Biochemist: The target is triosephosphate isomerase from Pyramidobacter: MKRIFLFGNWKMNQSLHAINDFAAESAAFFSERPGLNAETEICVFPPFVLIPEAVKNFTNLGINVGAQNASDHGEGAYTGEVAPSMLKEAGCRYVIVGHSERRHIYGESSELVNKKALNCLASALIPVLCVGETLEQRDAGRTAAVISDQLQKGVKDFPAGAAYIVAYEPVWAIGTGRAASAEDAEKVCRLIKDSVRVPVLYGGSVKPSNAAELFSRPSIDGGLIGGASLKARDFFAILKNFRAAEL

The starting nanobody, numbered sequentially along its chain, is: QVKLEESGGGSVQAGGSLRLSCAASGHLYGYKVMGWFRQVPGKEREGVARILTDFNDKWYADSVRDRFTISQDNAKNTVYLQMNSLKLEDTAIYYCTLELFEDIDDDEYEEVWGQGTQVTVSS

Backbone model:
């Protein structure tokens, strides 16, 4: 049985009410399917304001909670920022750093992403480092160079044996009209695995219909899932369909 | 609900320049890809240039890559196509497009087309 990371990035979605519904649906889903979550690390990533309610409702279900961001500072005059130590105290286990939306909408550099990751490690949080090349970079034949640069800069000065995860986002696929194939995903995830010895997640479109093909790939250890993570039945159907095909 | 307002175009001699613009209005959600297709009468539409406006990530067809430049003004939800060194074969109807994606590498998206703008290049 392959160890799988089932991570859900909620982005700017959900509500306090939706957390209660998600918890109830999760409990029902697992009670009907004993052992489904064996060898599985489960985490959801709500907006900051929902984290305390998510931790309260999800901890006894075996669902970890993470943050979508953290400050590169530990405390002080940084209005609007949330420190990693605050997230740890709130009950977070993981933090997404360097998500493509932050890199490309909010201008976050690989150097800033590295500082956030180091701060998370200092607070005993596990960074989920996102990497991915744009369509322009891919068309220029620069996929390997871009990914390697983002990795090298992102993990700079990590302590030996640091616990972290890498997520590959196929940013190039936006606007092409096609989803990245499982073969394309495996190729880039293998490139990442050749550089680092940590779990590598696929951050593109993961659905119940393609989960078995994606998660069976030797260089893909799970998913950082977007829209399909918003409803518990869809999120855990991804795991169910992979485990069924694994038999 | 989502609307595209196109402007620019017209007639120019070969070697000249034109600028197209396209403004989007309405409820814009998710990742926004804007750009142009063109159609020569009797032929299939072809992509000309596109921009993922959220990331400023651009694409060009090989036939125009060194001559056309796509750019944006995000405050106005407007994209521009600067067409330099125009050739007779650039004569076409140019359609602005908007595509809205909820996730990275989605194969489901909302698509909106403009009414088209004539560009005519003469010798």
């Amino acid at each position: 049985m392959k160890r799988i990371f089932l991570f859900g990035n909620w982005k700017m979605n959900q509500s306090l009410h939706a957390i209660n519904d998600f918890a109830a649906e999760s409990a029902a889903f697992f009670s009907e399917r004993p052992g489904l979550n064996a060898e599985t690390e489960i985490c959801v990533f709500p907006p900051f304001v929902l984290i305390p309610e998510a931790v309260k409702n999800f901890t006894n279900l075996g669902i970890n909670v993470g943050a979508q961001n953290a400050s590169d500072h530990g405390e002080g005059a940084y209005t609007g920022e949330v420190a990693p130590s605050m997230l740890k105290e709130a009950g977070c286990r993981y933090v997404i750093v360097g998500h493509s939306e932050r890199r490309h909408i909010y201008g976050e550099s690989s150097e800033l992403v590295n500082k956030k990751a180091l701060n998370c490690l200092a607070s005993a949080l596990i960074p989920v480092l996102c990497v991915g090349e744009t369509l322009e970079q891919r068309d220029a034949g620069r996929t390997a160079a871009v990914i390697s640069d983002q990795l090298q800069k992102g993990v700079k000065d990590f302590p030996a044996g640091a616990a972290y995860i890498v997520a590959y986002e196929p940013v190039w696929a936006i606007g092409t009209g096609r989803a990245a194939s499982a073969e394309d995903a495996e190729k880039v995830c293998r490139l990442i695995k050749d550089s680092v010895r940590v779990p590598v997640l696929y951050g593109g479109s993961v659905k119940p219909s393609n989960a078995a093909e994606l998660f069976s790939r030797p260089s893909i250890d799970g998913g950082l899932i977007g829209g399909a993570s918003l409803k518990a039945r869809d999120f855990f159907a991804i795991l169910k369909n992979f485990r069924a095909a694994e038999l | 609900q989502v609307k595209l307002e196109e402007s620019g175009g017209g007639s120019v001699q070969a070697g000249g320049s034109l600028r197209l613009s396209c403004a989007a209005s309405g409820h814009l959600y998710g990742y926004k890809v804007m750009g142009w297709f063109r159609q020569v009468p009797g032929k299939e539409r072809e992509g000309v240039a596109r921009i993922l406006t959220d990331f400023n990530d651009k694409w060009y067809a090989d036939s125009v890559r060194d001559r056309f430049t796509i750019s944006q003004d995000n405050a106005k939800n407007t994209v521009y196509l600067q067409m330099n060194s125009l050739k007779l074969e650039d004569t076409a109807i140019y359609y602005c497009t908007l595509e809205l994606f909820e996730d990275i590498d989605d194969d489901e998206y909302e698509e909106v087309w403009g009414q088209g703008t004539q560009v005519t290049v003469s010798s």

Structural biologist: Every structure and binding change here is a computed prediction rather than a measurement.

Biochemist: The first mutant is D105S, in CDR3. The aspartate lies against the target's P170, A179, G204 and S205, and hydrogen-bonds to Y202 and the backbone of A180 and S205. What does serine do?

Structural biologist: Predicted binding is essentially unchanged, so the starting design remains the running best. Serine keeps only the A180 bond. New links from binder I104 to target S205 and binder E108 to target K207 may compensate.

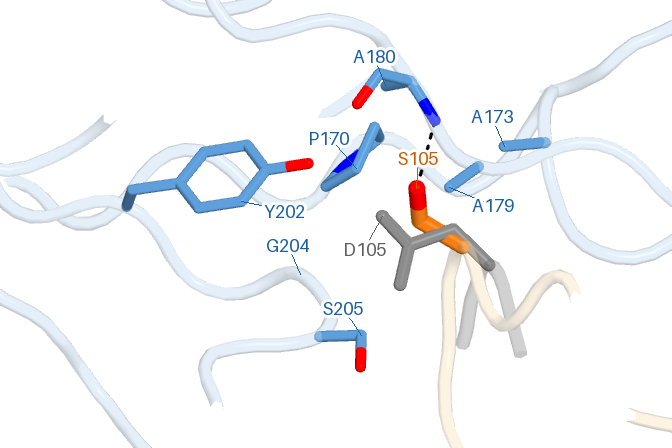
D105S near target P170, A180, Y202 and S205, with the old side chain gray, the new one orange and target residues blue. The close-ups each come from a single predicted structure, whose polar contacts are dashed; the discussion ignores those that don't recur across predictions.

Biochemist: And F55N, in CDR2? The phenylalanine rests on the target's helical residues S100, E101, H104 and I105, plus V171.

Structural biologist: That is expected to hurt badly. No reliable binding arrangement emerges, probably because a small polar amide cannot cover the surface the ring does.

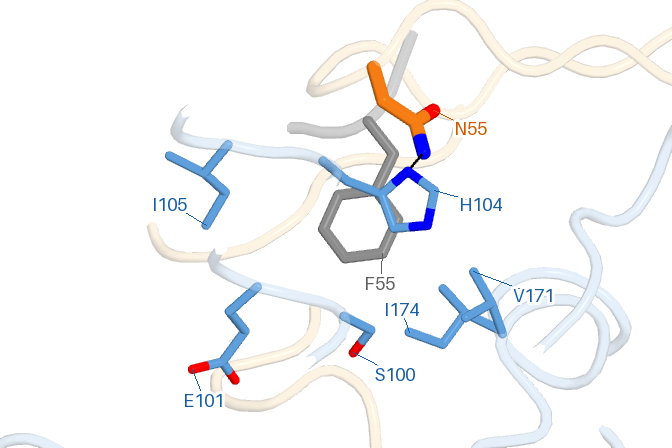
F55N beside target S100, E101, H104, I105 and V171.

Biochemist: What about F55Q, which puts a longer amide on that same patch?

Structural biologist: Again the modelled interaction gets much weaker, and the nanobody's placement is uncertain. Extra reach apparently cannot replace a broad hydrophobic face. F55 stays.

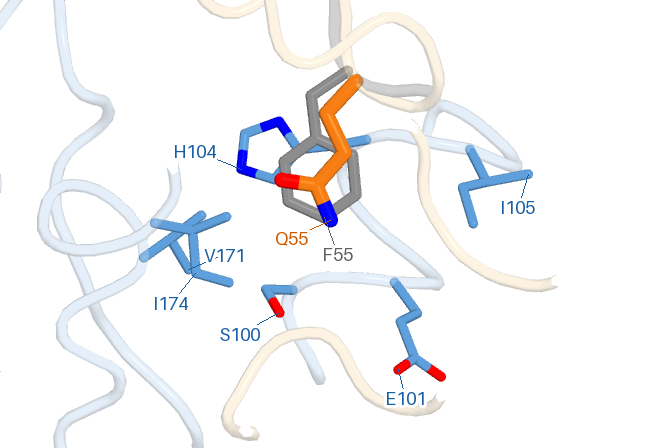
F55Q with target S100, E101, H104, I105 and V171.

Biochemist: In CDR3, D107 forms a salt bridge with target K207. How does D107G fare?

Structural biologist: Predicted binding hardly moves, and the substitution is not kept. Glycine only grazes K207, while binder F55 picks up target I174. The salt bridge seems dispensable, as surface ion pairs often are.

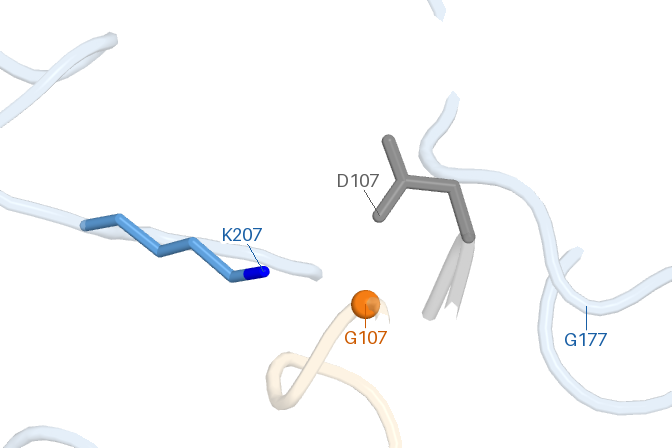
D107G near target G177 and K207.

Biochemist: R50, in CDR2, hydrogen-bonds to the backbone of target G175. What happens with R50N?

Structural biologist: The modelled interaction stays about level, so arginine remains. Asparagine makes no lasting contact, and some CDR3 packing goes, but binder D54 and F55 gain contacts with target I105 and I174. The arginine's bond looks nonessential here.

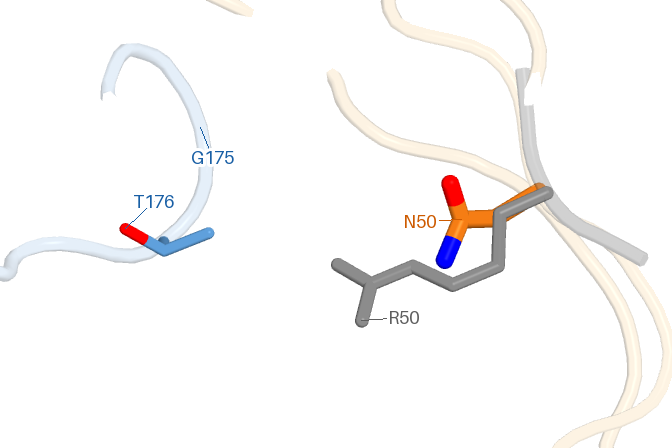
R50N beside target G175 and T176.

Biochemist: Next is F101S/I104P, both in CDR3. F101 sits against target G175, and I104 against target E169, P170 and I174.

Structural biologist: Predicted binding is improved, and this becomes the running best. Serine just brushes I174. Proline keeps the packing on P170 and I174 and makes a backbone hydrogen bond with S205, while binder V33 also reaches I174. Proline may stiffen CDR3 in a useful shape, but neither substitution can be credited separately.

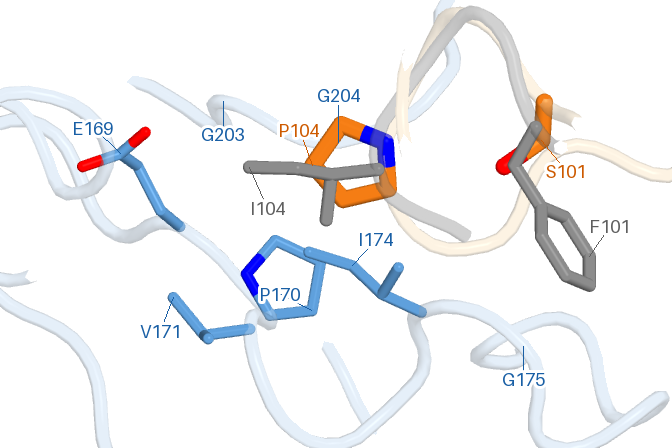
F101S/I104P among target E169, P170, I174 and G175.

Biochemist: On that background, binder D105 touches target P170, A179 and A180, and still bonds to Y202, A180 and S205. What about D105Y?

Structural biologist: This is expected to help, and it joins the running best. Tyrosine gives up those hydrogen bonds and lies against target P170, A173, I174, G204 and S205. Binder P104 gains a backbone bond to target G175. A ring probably suits these nonpolar side chains and flat stretches of backbone, and it avoids the cost of stripping water from a charge.

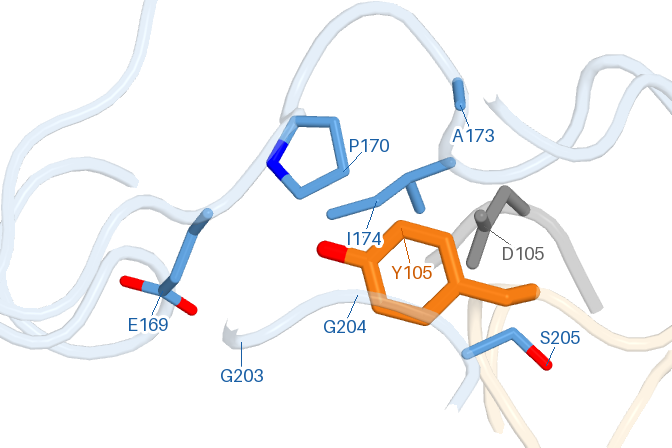
D105Y amid target P170, A173, I174, G204 and S205.

Biochemist: Now R50G/K58E, in CDR2. R50 has its backbone bond to target G175, and K58 only skims target E136.

Structural biologist: The modelled interaction gets far weaker, so both are dropped. The nanobody shifts toward target W172, losing contacts with I174 and G175, and E58 sits near the like-charged E136. Repulsion could be responsible, as could the gap or flexibility glycine brings. The pair does not separate them.

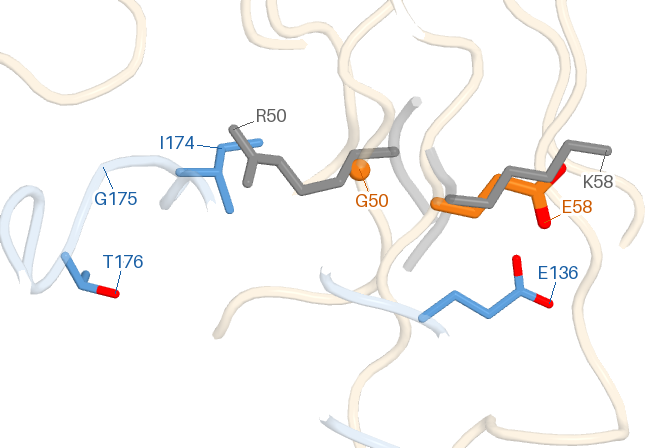
R50G/K58E near target E136, I174, G175 and T176.

Biochemist: What does F55N do in the current running best, where the ring covers target S100, E101, H104, I105, V171 and also I174?

Structural biologist: Predicted binding is again sharply reduced, with no dependable docking arrangement. The remodelled CDR3 apparently cannot make up for losing this ring.

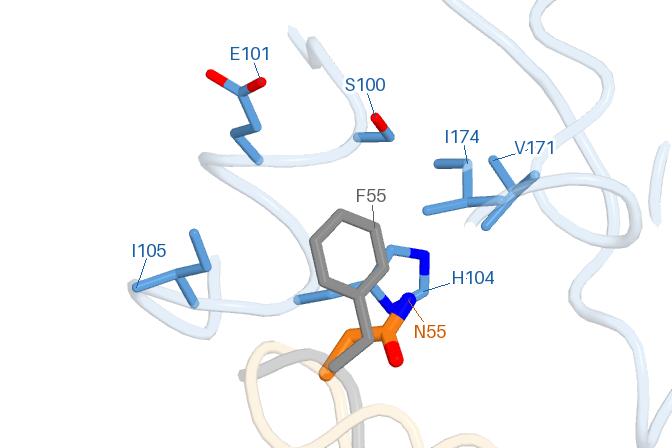
F55N, laid onto the earlier design's pose, with target S100, E101, H104, I105, V171 and I174.

Biochemist: E99, in CDR3, makes only glancing contact with target G175. How about E99Q?

Structural biologist: The modelled interaction gets stronger, making this the new running best. Glutamine itself only brushes I174 and G175, but its surroundings rearrange. Binder V33 moves from G175 to W172 and I174, R50 trades its G175 bond for packing on W172, and Y31 leaves I174. Removing an unpaired charge may let this target loop settle differently, though the direct contacts explain little.

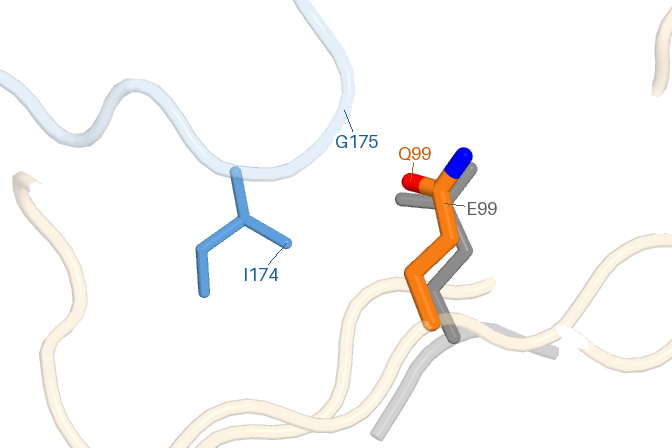
E99Q beside target I174 and G175.

Biochemist: That glutamine touches target I174 and G175 only lightly. What happens with Q99V?

Structural biologist: It is expected to hurt, so glutamine stays. Valine has no consistent target contact, binder V33 and R50 leave W172, and R50 returns to its G175 bond. Valine is neutral too, so removing the charge seems insufficient. Glutamine's length or polar tip probably matters.

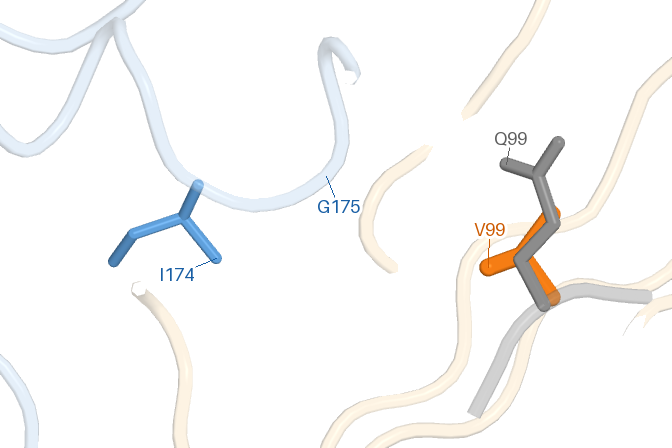
Q99V with target I174 and G175.

Biochemist: Binder Y105 now rests on target P170, V171, G204 and S205. And Y105N?

Structural biologist: Predicted binding falls steeply, and tyrosine is retained. Asparagine holds G204 and S205 but loses P170 and V171, while binder V33, R50 and L52 all come off W172. The ring probably supplies nonpolar packing that small polar residues lack, and may hold the neighboring loop in place.

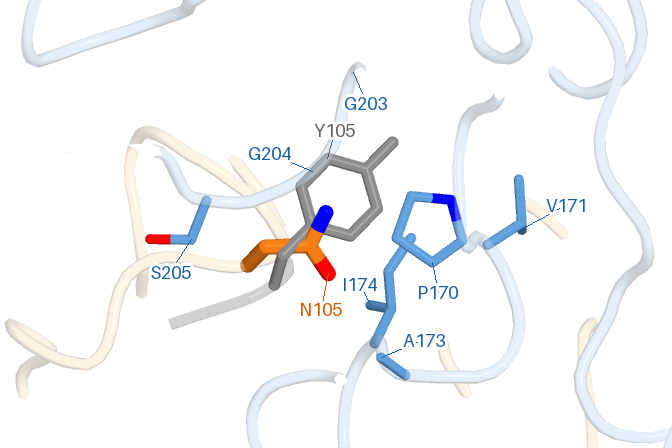
Y105N near target P170, V171, G204 and S205.

Biochemist: Then D57Y/D107N. In CDR2, D57 touches target T134, L135 and W172, hydrogen-bonding to W172 and the backbone of L135 and E136, despite E136's nearby negative charge. Binder D107 now lies against target G177.

Structural biologist: The pair is expected to hurt greatly, yields no trustworthy complex and is discarded. I suspect D57Y, since a bulky ring would struggle to reproduce those bonds and position 107 tolerated glycine earlier, but this mutant cannot isolate it.

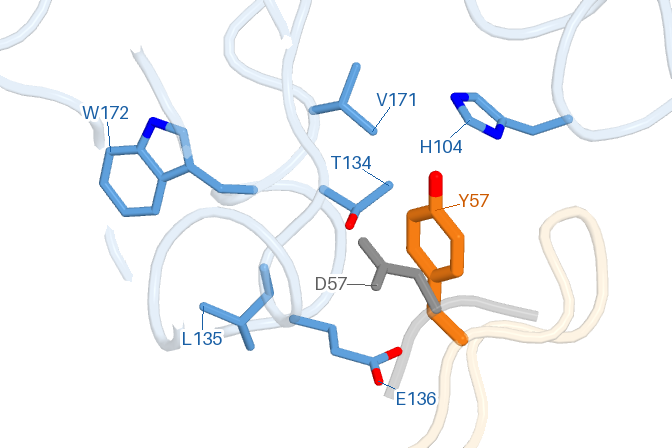
D57Y with target T134, L135, E136 and W172.

Biochemist: What about D57K alone? It replaces that hydrogen-bonding aspartate with a positive charge near target E136.

Structural biologist: The modelled interaction becomes much weaker, so aspartate stays. Lysine scarcely reaches T134 and L135, the nanobody shifts, and binder V33 and R50 lose W172. Aspartate can accept hydrogen bonds from backbone NH groups and the tryptophan ring, which lysine's side chain cannot. That seems to outweigh any attraction to E136.

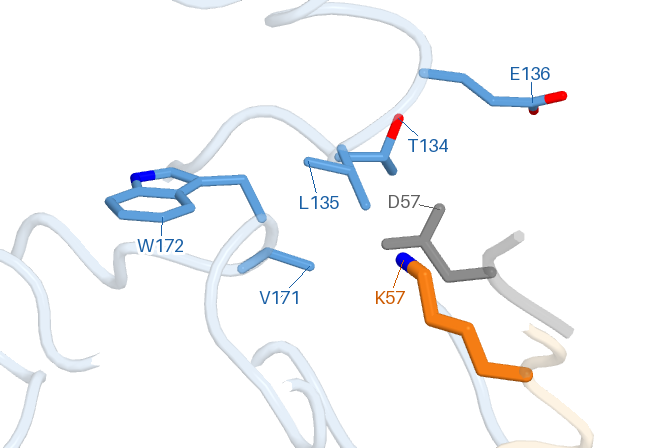
D57K beside target T134, L135, E136 and W172.

Biochemist: Binder D107 touches just target G177. How does D107T do?

Structural biologist: There is no real change in predicted binding, and it is not carried forward. Threonine contacts G177, R178 and A179, but the wider footprint brings no evident benefit. Together with the glycine result, that suggests a permissive position.

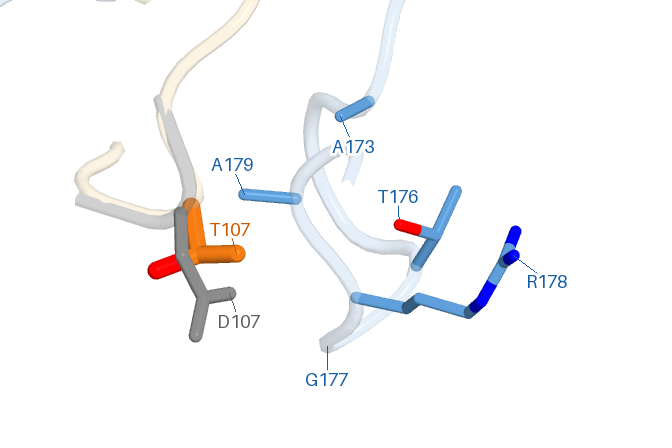
D107T near target G177, R178 and A179.

Biochemist: And D57S/Y105K? That replaces the aspartate bonded to target L135, E136 and W172, and the tyrosine lying on target P170, V171, G204 and S205.

Structural biologist: Predicted binding is severely reduced, with no convincing placement, so neither is kept. Serine probably cannot span aspartate's bonds, and lysine brings a charge to a largely nonpolar site. Either or both could be responsible.

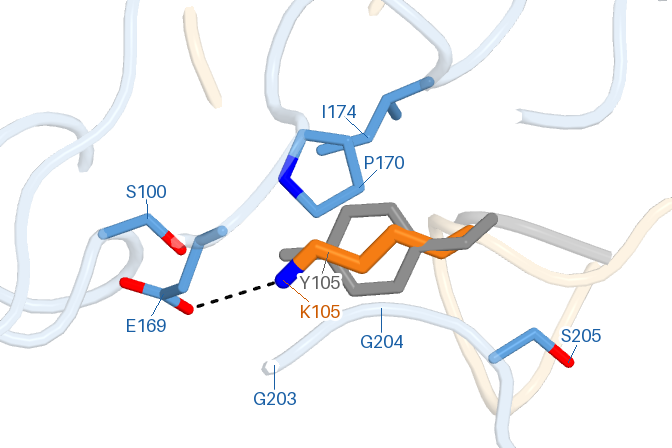
Y105K among target E169, P170, I174, G204 and S205.

Biochemist: Which design is best overall?

Structural biologist: The one carrying E99Q/F101S/I104P/D105Y, all in CDR3. It has a confidently modelled interface and much better predicted binding than the start: QVKLEESGGGSVQAGGSLRLSCAASGHLYGYKVMGWFRQVPGKEREGVARILTDFNDKWYADSVRDRFTISQDNAKNTVYLQMNSLKLEDTAIYYCTLQLSEDPYDDEYEEVWGQGTQVTVSS

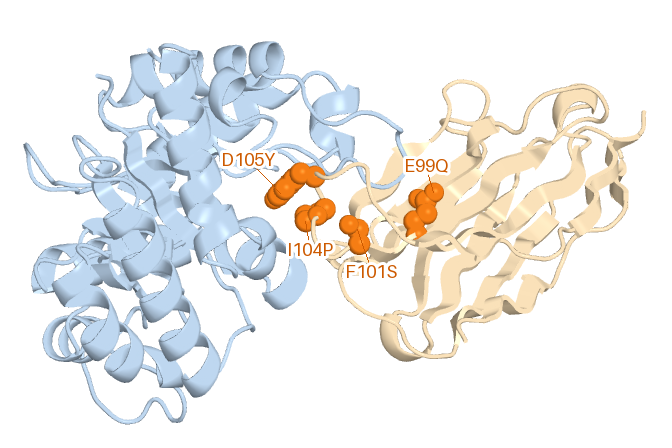
The whole final complex, with the target pale blue, the binder pale orange and side chains that differ from the start as orange spheres.

Biochemist: So what does this target want from a binder?

Structural biologist: The predictions favor two aromatic anchors: phenylalanine at binder position 55, against target S100, E101, H104 and I105, and tyrosine at binder position 105, against target P170, V171, G204 and S205. They also favor a short hydrogen-bond acceptor, aspartate, at 57, facing target W172 and the L135–E136 backbone.

Around the target's W172–G175 loop, they prefer glutamine at binder position 99 to glutamate or valine, along with serine at 101 and proline at 104 as a pair. Binder V33, R50 and L52 pack against W172 in this arrangement, while position 107 looks tolerant.

They argue against polar amides in place of either ring, against combining glycine at 50 with glutamate at 58, and against trading the hydrogen bonds of D57 for an apparently better charge match.